Student: The target is a gamma-glutamylcyclotransferase family protein from Bacillaceae, and its partner is a 72-residue minibinder.

Target sequence: MFRNLLRGGDIKVRLVFCYGTLRHGESNHSVIKGAILRETTSWTKGTLYDTRNGYPALIESDEGKVYGEVYEVNEQHLERIDILEGFQEGRNHNLYDRIVRTIESKNGNYEAITYVMREPEDHFIEIEGGDWGLYRNKLS

Starting binder: MFSPRTLRRFRERHPDFRADDTEEVLTARSEGEYFRRLRRVSARYAAEGNDEEFVRFVDALREALREQEEEQ

Where do they meet?

Tutor: Binder helices 3 and 4 lie against a target helix carrying Glu79, Arg80, Ile83, Leu84 and Glu85, the stretch from Ser27 to Lys33, and loops bearing Tyr55 and Arg91. All structures and binding effects here come from computation, not measurement. Each step is compared with the template, the best design so far, and its changes carry forward only if it does better.

Student: On binder helix 3, Tyr34 touches target Gly86 and hydrogen-bonds to Ile83's backbone. Binder Arg39 touches target Tyr55 and Leu84, bonds to Leu84's backbone and pairs with Glu85. Tyrosine 34 to serine with arginine 39 to leucine: good idea or bad?

Tutor: Bad idea; predicted binding drops sharply. No reliable bound arrangement emerges. Losing both backbone bonds may contribute, but neither change can be blamed alone.

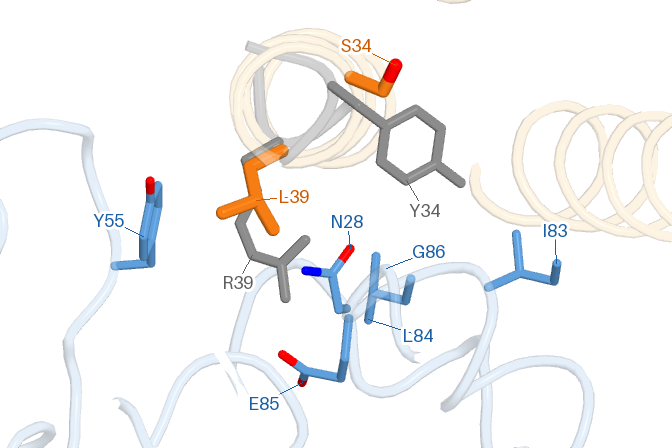
Tyrosine 34 to serine and arginine 39 to leucine, overlaid on the earlier pose, with old side chains gray, new ones orange, and target residues including Tyr55, Ile83 and Glu85 blue. Each close-up shows one of several predicted models, with close polar atoms joined by dashes; the text counts only contacts that most of the models share.

Student: Binder Leu38 rests on target Leu84, and binder Ser42 hydrogen-bonds to target Asn28. Would leucine 38 to tyrosine plus serine 42 to tyrosine make the binder better?

Tutor: Probably not; it looks far worse. The binder cannot be placed with confidence, perhaps because two large rings crowd a close-fitting surface.

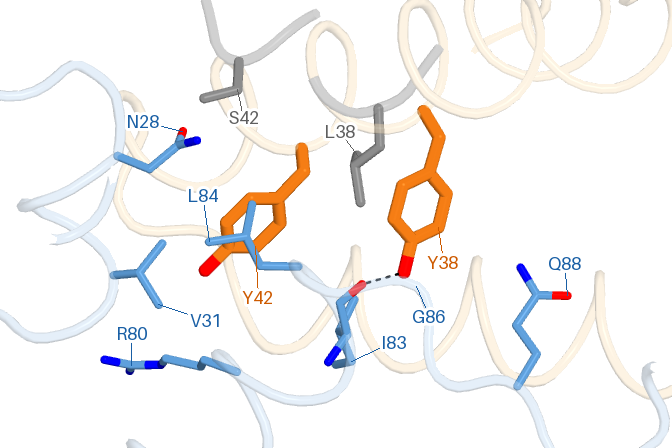
Leucine 38 and serine 42 to tyrosine, near target Asn28, Ile83 and Leu84.

Student: Binder Arg36 touches target Asn53, while Arg39 reaches target Tyr55, Leu84 and Glu85. Does arginine 36 to leucine with arginine 39 to lysine do anything?

Tutor: Yes, it weakens predicted binding. Lysine keeps the packing and salt bridge but loses the backbone bond. Leucine only grazes target Asn53 and Tyr55, and binder Glu31 leaves target Asn94. Any of these losses could matter.

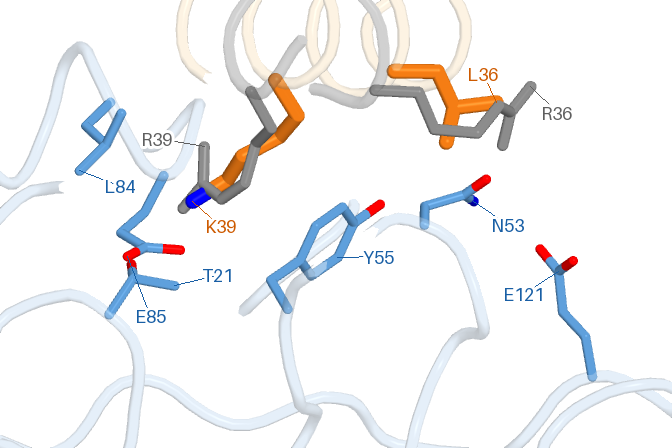
Arginine 36 to leucine and arginine 39 to lysine, near target Asn53, Tyr55 and Glu85.

Student: On binder helix 4, Leu61 sits against target Ile83. What is the expected effect of leucine 61 to alanine?

Tutor: It is expected to diminish binding greatly. No convincing complex forms, probably because alanine is too short to cover that hydrophobic side chain.

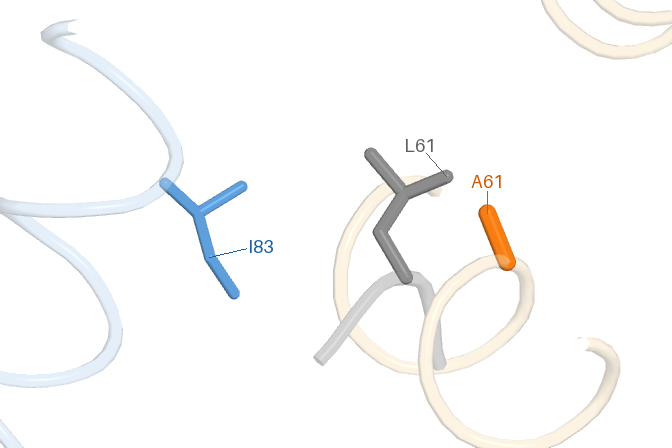
Leucine 61 to alanine, beside target Ile83.

Student: Binder Glu52 forms a salt bridge with target Lys33. Is glutamate 52 to lysine a good idea or a bad one?

Tutor: Bad; modelled binding falls steeply. The binder's placement becomes uncertain, plausibly because an attraction gives way to two repelling positive charges.

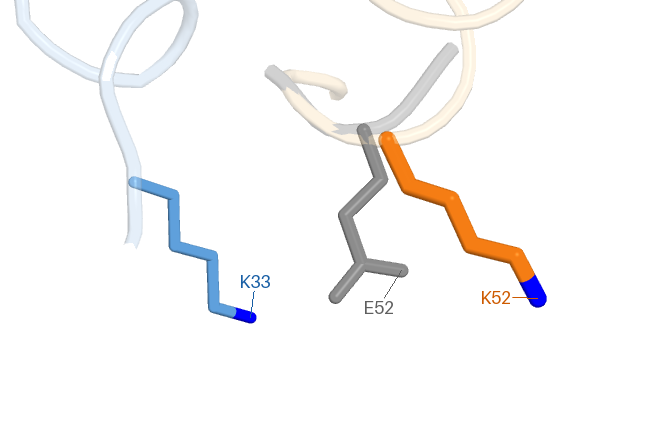
Glutamate 52 to lysine, beside target Lys33.

Student: Binder Arg39 has its salt bridge to target Glu85, its backbone bond, and its contacts with Tyr55 and Leu84. Would arginine 39 to histidine improve things?

Tutor: Probably, yes. Predicted binding improves, and this becomes the template. Histidine keeps the Tyr55 and Leu84 contacts without either polar link. A compact ring may fit there with less loss of freedom than a long, flexible arginine.

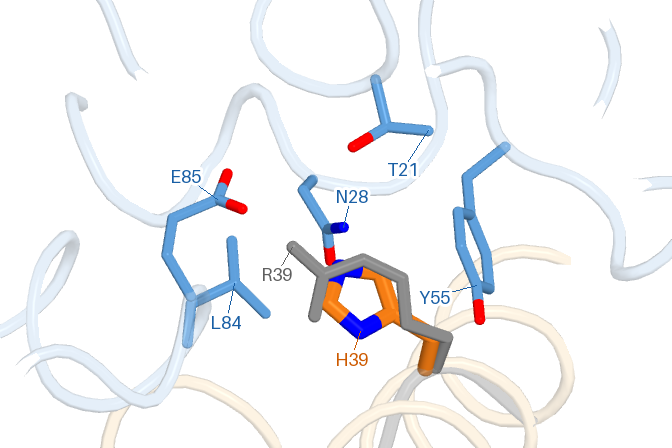
Arginine 39 to histidine, near target Tyr55, Leu84 and Glu85.

Student: Binder Ser42 bonds to target Asn28, and Ala46, a turn along, touches target Ser27. Does serine 42 to glutamine with alanine 46 to tryptophan affect binding at all?

Tutor: Yes, the prediction is weaker. Both new residues touch Ser27; glutamine also bonds to its backbone, but touches Asn28 without a hydrogen bond. Elsewhere, polar links to target Ser30 and Glu79 appear, while binder Phe54 loses target Val31. The added bulk may shift the helices.

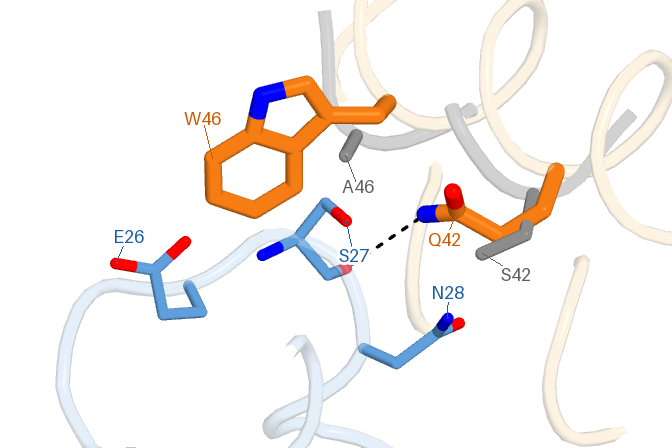
Serine 42 to glutamine and alanine 46 to tryptophan, near target Glu26, Ser27 and Asn28.

Student: What should I expect from serine 42 to histidine alone, again replacing the partner of target Asn28?

Tutor: Expect much weaker binding. No dependable pose remains. Every larger residue tried here belongs to a poorer design, suggesting limited room, though only this step isolates the position.

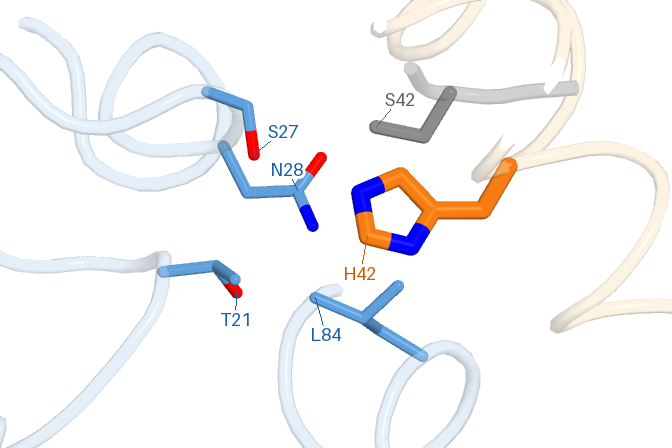
Serine 42 to histidine, near target Ser27, Asn28 and Leu84.

Student: Binder Glu31 touches target Arg91, and binder Phe35 lies against target Tyr55, Glu85, Leu95 and Tyr96. Glutamate 31 to tyrosine with phenylalanine 35 to tryptophan: good idea or bad?

Tutor: Bad idea; computed binding drops. Tyrosine hydrogen-bonds to Arg91 and touches target His93, while tryptophan bonds to Glu85's backbone but loses Leu95. The larger rings may fit these loops poorly despite the new bonds.

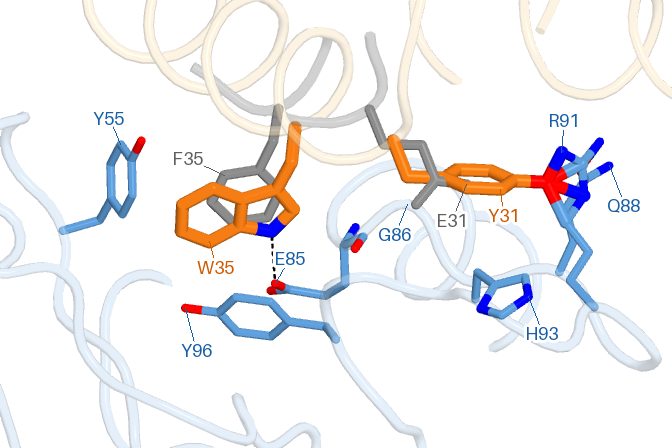
Glutamate 31 to tyrosine and phenylalanine 35 to tryptophan, near target Tyr55, Glu85 and Arg91.

Student: Binder Val58 nestles against target Arg80 and Ile83. Would valine 58 to serine help?

Tutor: Probably not; it looks much worse. The complex has no trustworthy arrangement. A small polar serine is likely a poor partner for Ile83 and the hydrocarbon stem of Arg80.

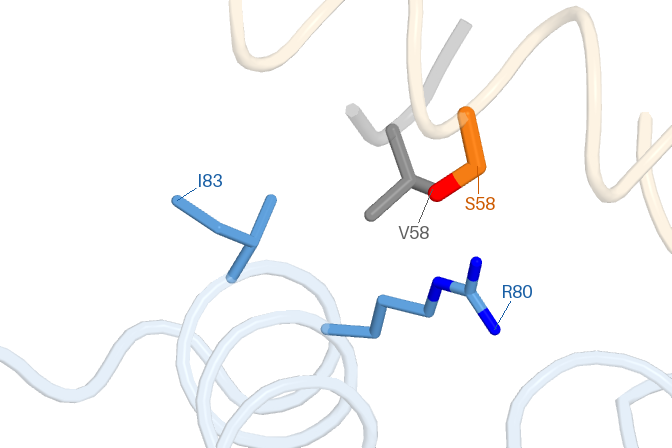
Valine 58 to serine, beside target Arg80 and Ile83.

Student: Binder Tyr34 touches target Gly86 and bonds to Ile83's backbone. Does tyrosine 34 to phenylalanine make any difference?

Tutor: Yes, it weakens modelled binding. The ring rests on Ile83 without the bond, and target Leu84 trades contact with binder Phe54 for Phe35. Since only a hydroxyl is removed, its hydrogen bond probably matters.

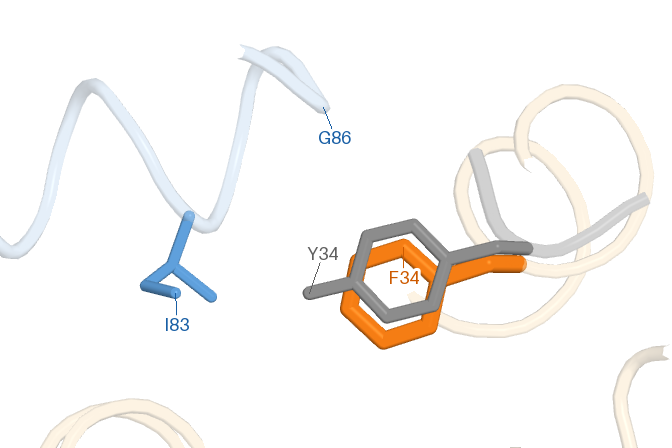
Tyrosine 34 to phenylalanine, beside target Ile83 and Gly86.

Student: Binder Glu31 touches target Arg91; binder Arg62 touches target Ile83 and forms a salt bridge with Glu79. What is expected from glutamate 31 to tyrosine with arginine 62 to glutamine?

Tutor: They are expected to diminish binding. Tyrosine stays against Arg91 and bonds to target Gln88, as does binder Glu69. Glutamine keeps both neighbours, with a hydrogen bond replacing the salt bridge. Losing either charge could be responsible.

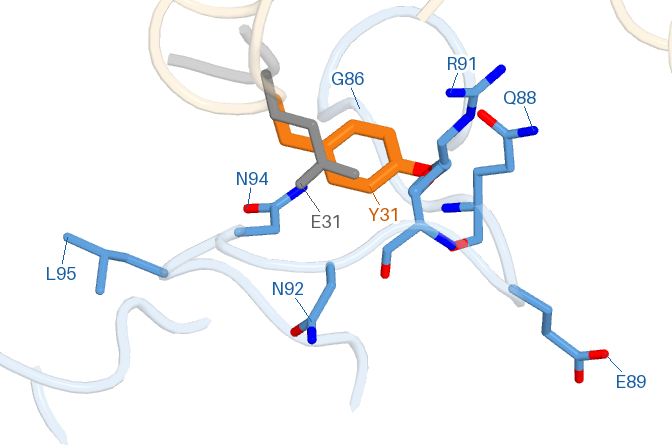
Glutamate 31 to tyrosine, near target Gln88 and Arg91.

Student: Binder His39 leans on target Tyr55 and Leu84. Histidine 39 to alanine: good or bad?

Tutor: Bad; predicted affinity falls a long way. Alanine touches only Tyr55. Binder Phe35 picks up Leu84 and binder Arg66 pairs with target Glu79, but these apparently cannot make up for the missing ring.

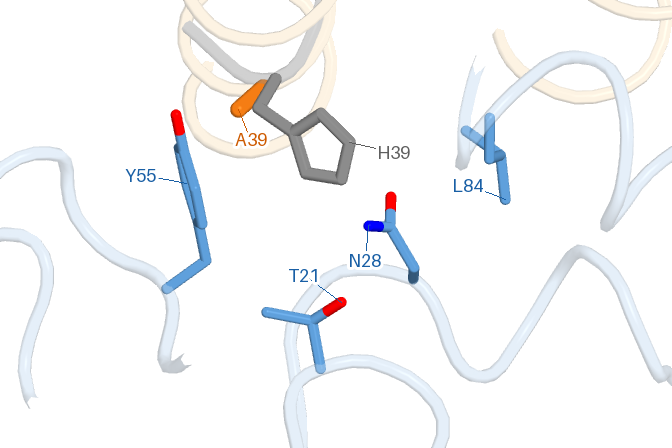
Histidine 39 to alanine, near target Tyr55 and Leu84.

Student: Besides His39 on target Tyr55 and Leu84, the binder has Phe54 on target Val31 and Leu84. Would histidine 39 to phenylalanine with phenylalanine 54 to alanine be better?

Tutor: Probably not; it looks about unchanged, so the template stays. The new ring meets target Thr21, Gly54 and Tyr55, alanine just brushes target Ser30, and binder Val58 reaches Leu84. Both changes may be tolerated, or their effects may cancel.

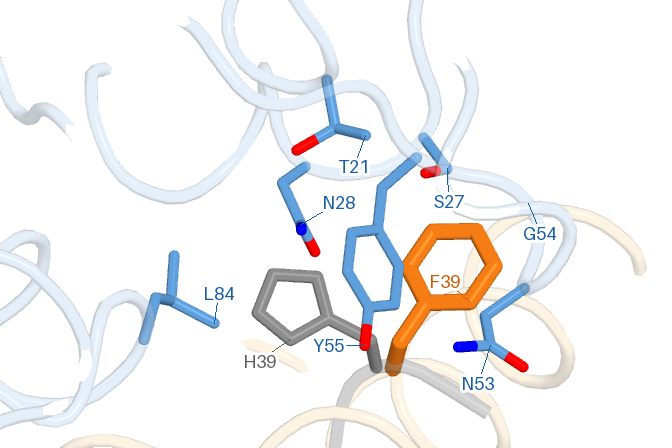
Histidine 39 to phenylalanine, near target Thr21, Gly54 and Tyr55.

Student: Binder Leu38 contacts target Leu84. Does leucine 38 to methionine do anything?

Tutor: Not really; it is predicted to be about neutral and isn't kept. Methionine holds the same contact, with additions elsewhere at target Asn94 and Thr21. A flexible hydrophobic chain of similar size seems to serve equally well.

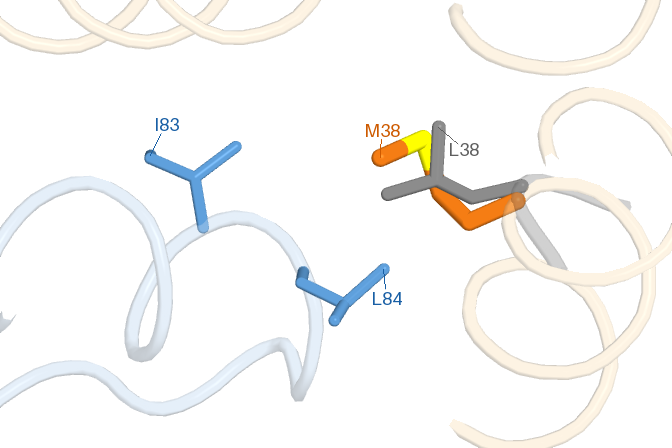
Leucine 38 to methionine, beside target Ile83 and Leu84.

Student: With binder Phe54 against target Val31 and Leu84, what is the expected effect of phenylalanine 54 to glutamate?

Tutor: Binding is expected to weaken. Glutamate hydrogen-bonds to target Ser30 but gives up both hydrophobic contacts. Alanine is tolerated here in a paired change, so a charge beside that nonpolar patch may matter more than the lost ring.

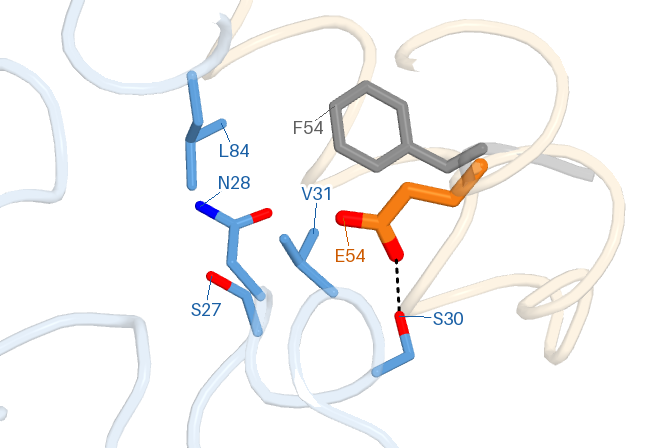
Phenylalanine 54 to glutamate, near target Ser30, Val31 and Leu84.

Student: Back to binder Leu61, on target Ile83. Is leucine 61 to glutamate a good idea?

Tutor: No, computed binding drops heavily, leaving no credible pose. Together with the alanine step, this suggests the position needs both reach and hydrophobic character.

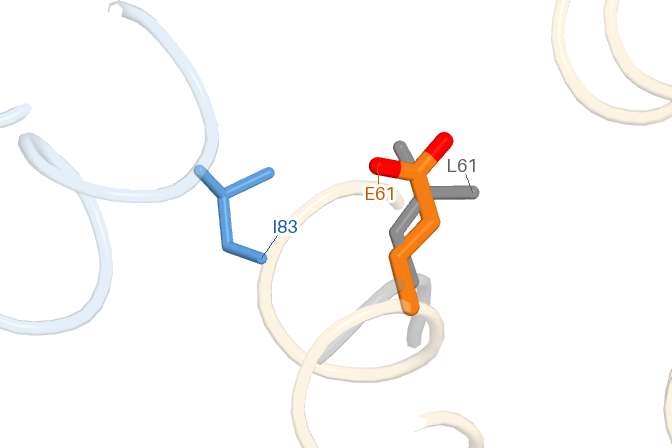
Leucine 61 to glutamate, beside target Ile83.

Student: Would tyrosine 34 to alanine improve the binder, given that tyrosine meets target Gly86 and Ile83's backbone?

Tutor: Probably not; it looks worse. Alanine makes no lasting target contact, and binder Leu61 loses Ile83, although Phe35 gains target Leu84. As with phenylalanine, the missing backbone bond is a likely cause.

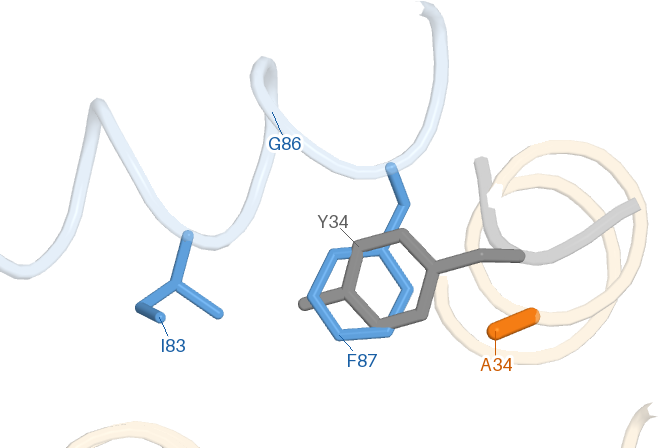
Tyrosine 34 to alanine, near target Ile83, Gly86 and Phe87.

Student: Binder Phe35 contacts target Tyr55, Glu85, Leu95 and Tyr96, and binder Val55 contacts target Ser30 and Arg80. Does phenylalanine 35 to valine with valine 55 to leucine alter binding?

Tutor: Yes, it strengthens predicted binding, giving a new template. Valine keeps Tyr55 and Leu95, while leucine spans target Val31 and Arg80. Binder Leu38 gains target Ile83, whereas binder Phe54 and Leu65 lose their target contacts. Shifting bulk between the helices may seat them better, but neither change earns the credit alone.

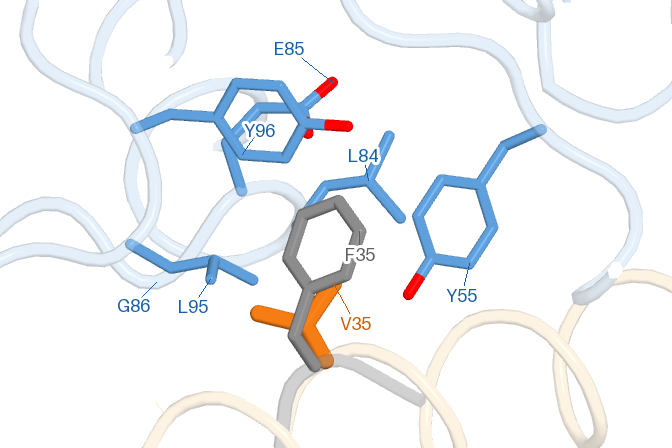
Phenylalanine 35 to valine, near target Tyr55, Leu95 and Tyr96.

Student: Which design comes out best overall?

Tutor: This template, predicted to bind far better than the start. It carries phenylalanine 35 to valine, arginine 39 to histidine and valine 55 to leucine.

Final binder: MFSPRTLRRFRERHPDFRADDTEEVLTARSEGEYVRRLHRVSARYAAEGNDEEFLRFVDALREALREQEEEQ

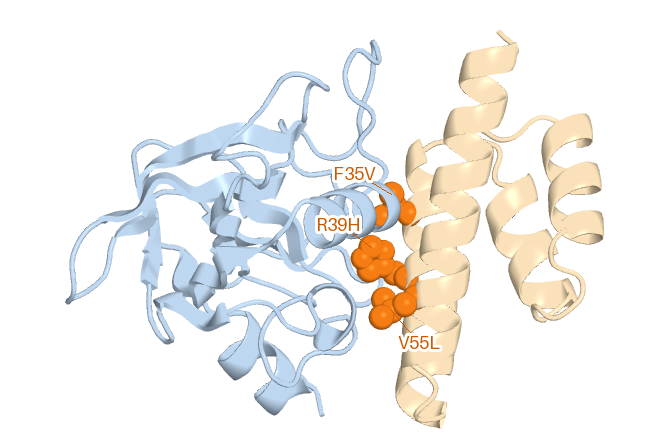
The whole final complex, with the target pale blue, the binder pale orange, and side chains that differ from the start as orange spheres.

Student: So what does this target want from a binder?

Tutor: The predictions favor hydrophobic cover for target Ile83 and Leu84, supplied by binder Val58, Leu61 and leucine or methionine at 38. Beside target Tyr55 they favor histidine at binder position 39 over arginine or alanine, and they favor binder Val35 and Leu55 as a pair.

Around that core, they favor binder Tyr34 bonding to the target backbone, a small Ser42 facing target Asn28, and an acidic Glu52 facing target Lys33. Binder Glu31, Asp59 and Arg62 pair with target Arg91, Arg80 and Glu79 respectively, though no step isolates their value.

They argue against polar replacements at binder positions 58 and 61, alanine at 39 or 61, bulk at 42, removing the hydroxyl at 34, positive charge at 52 and negative charge at 54.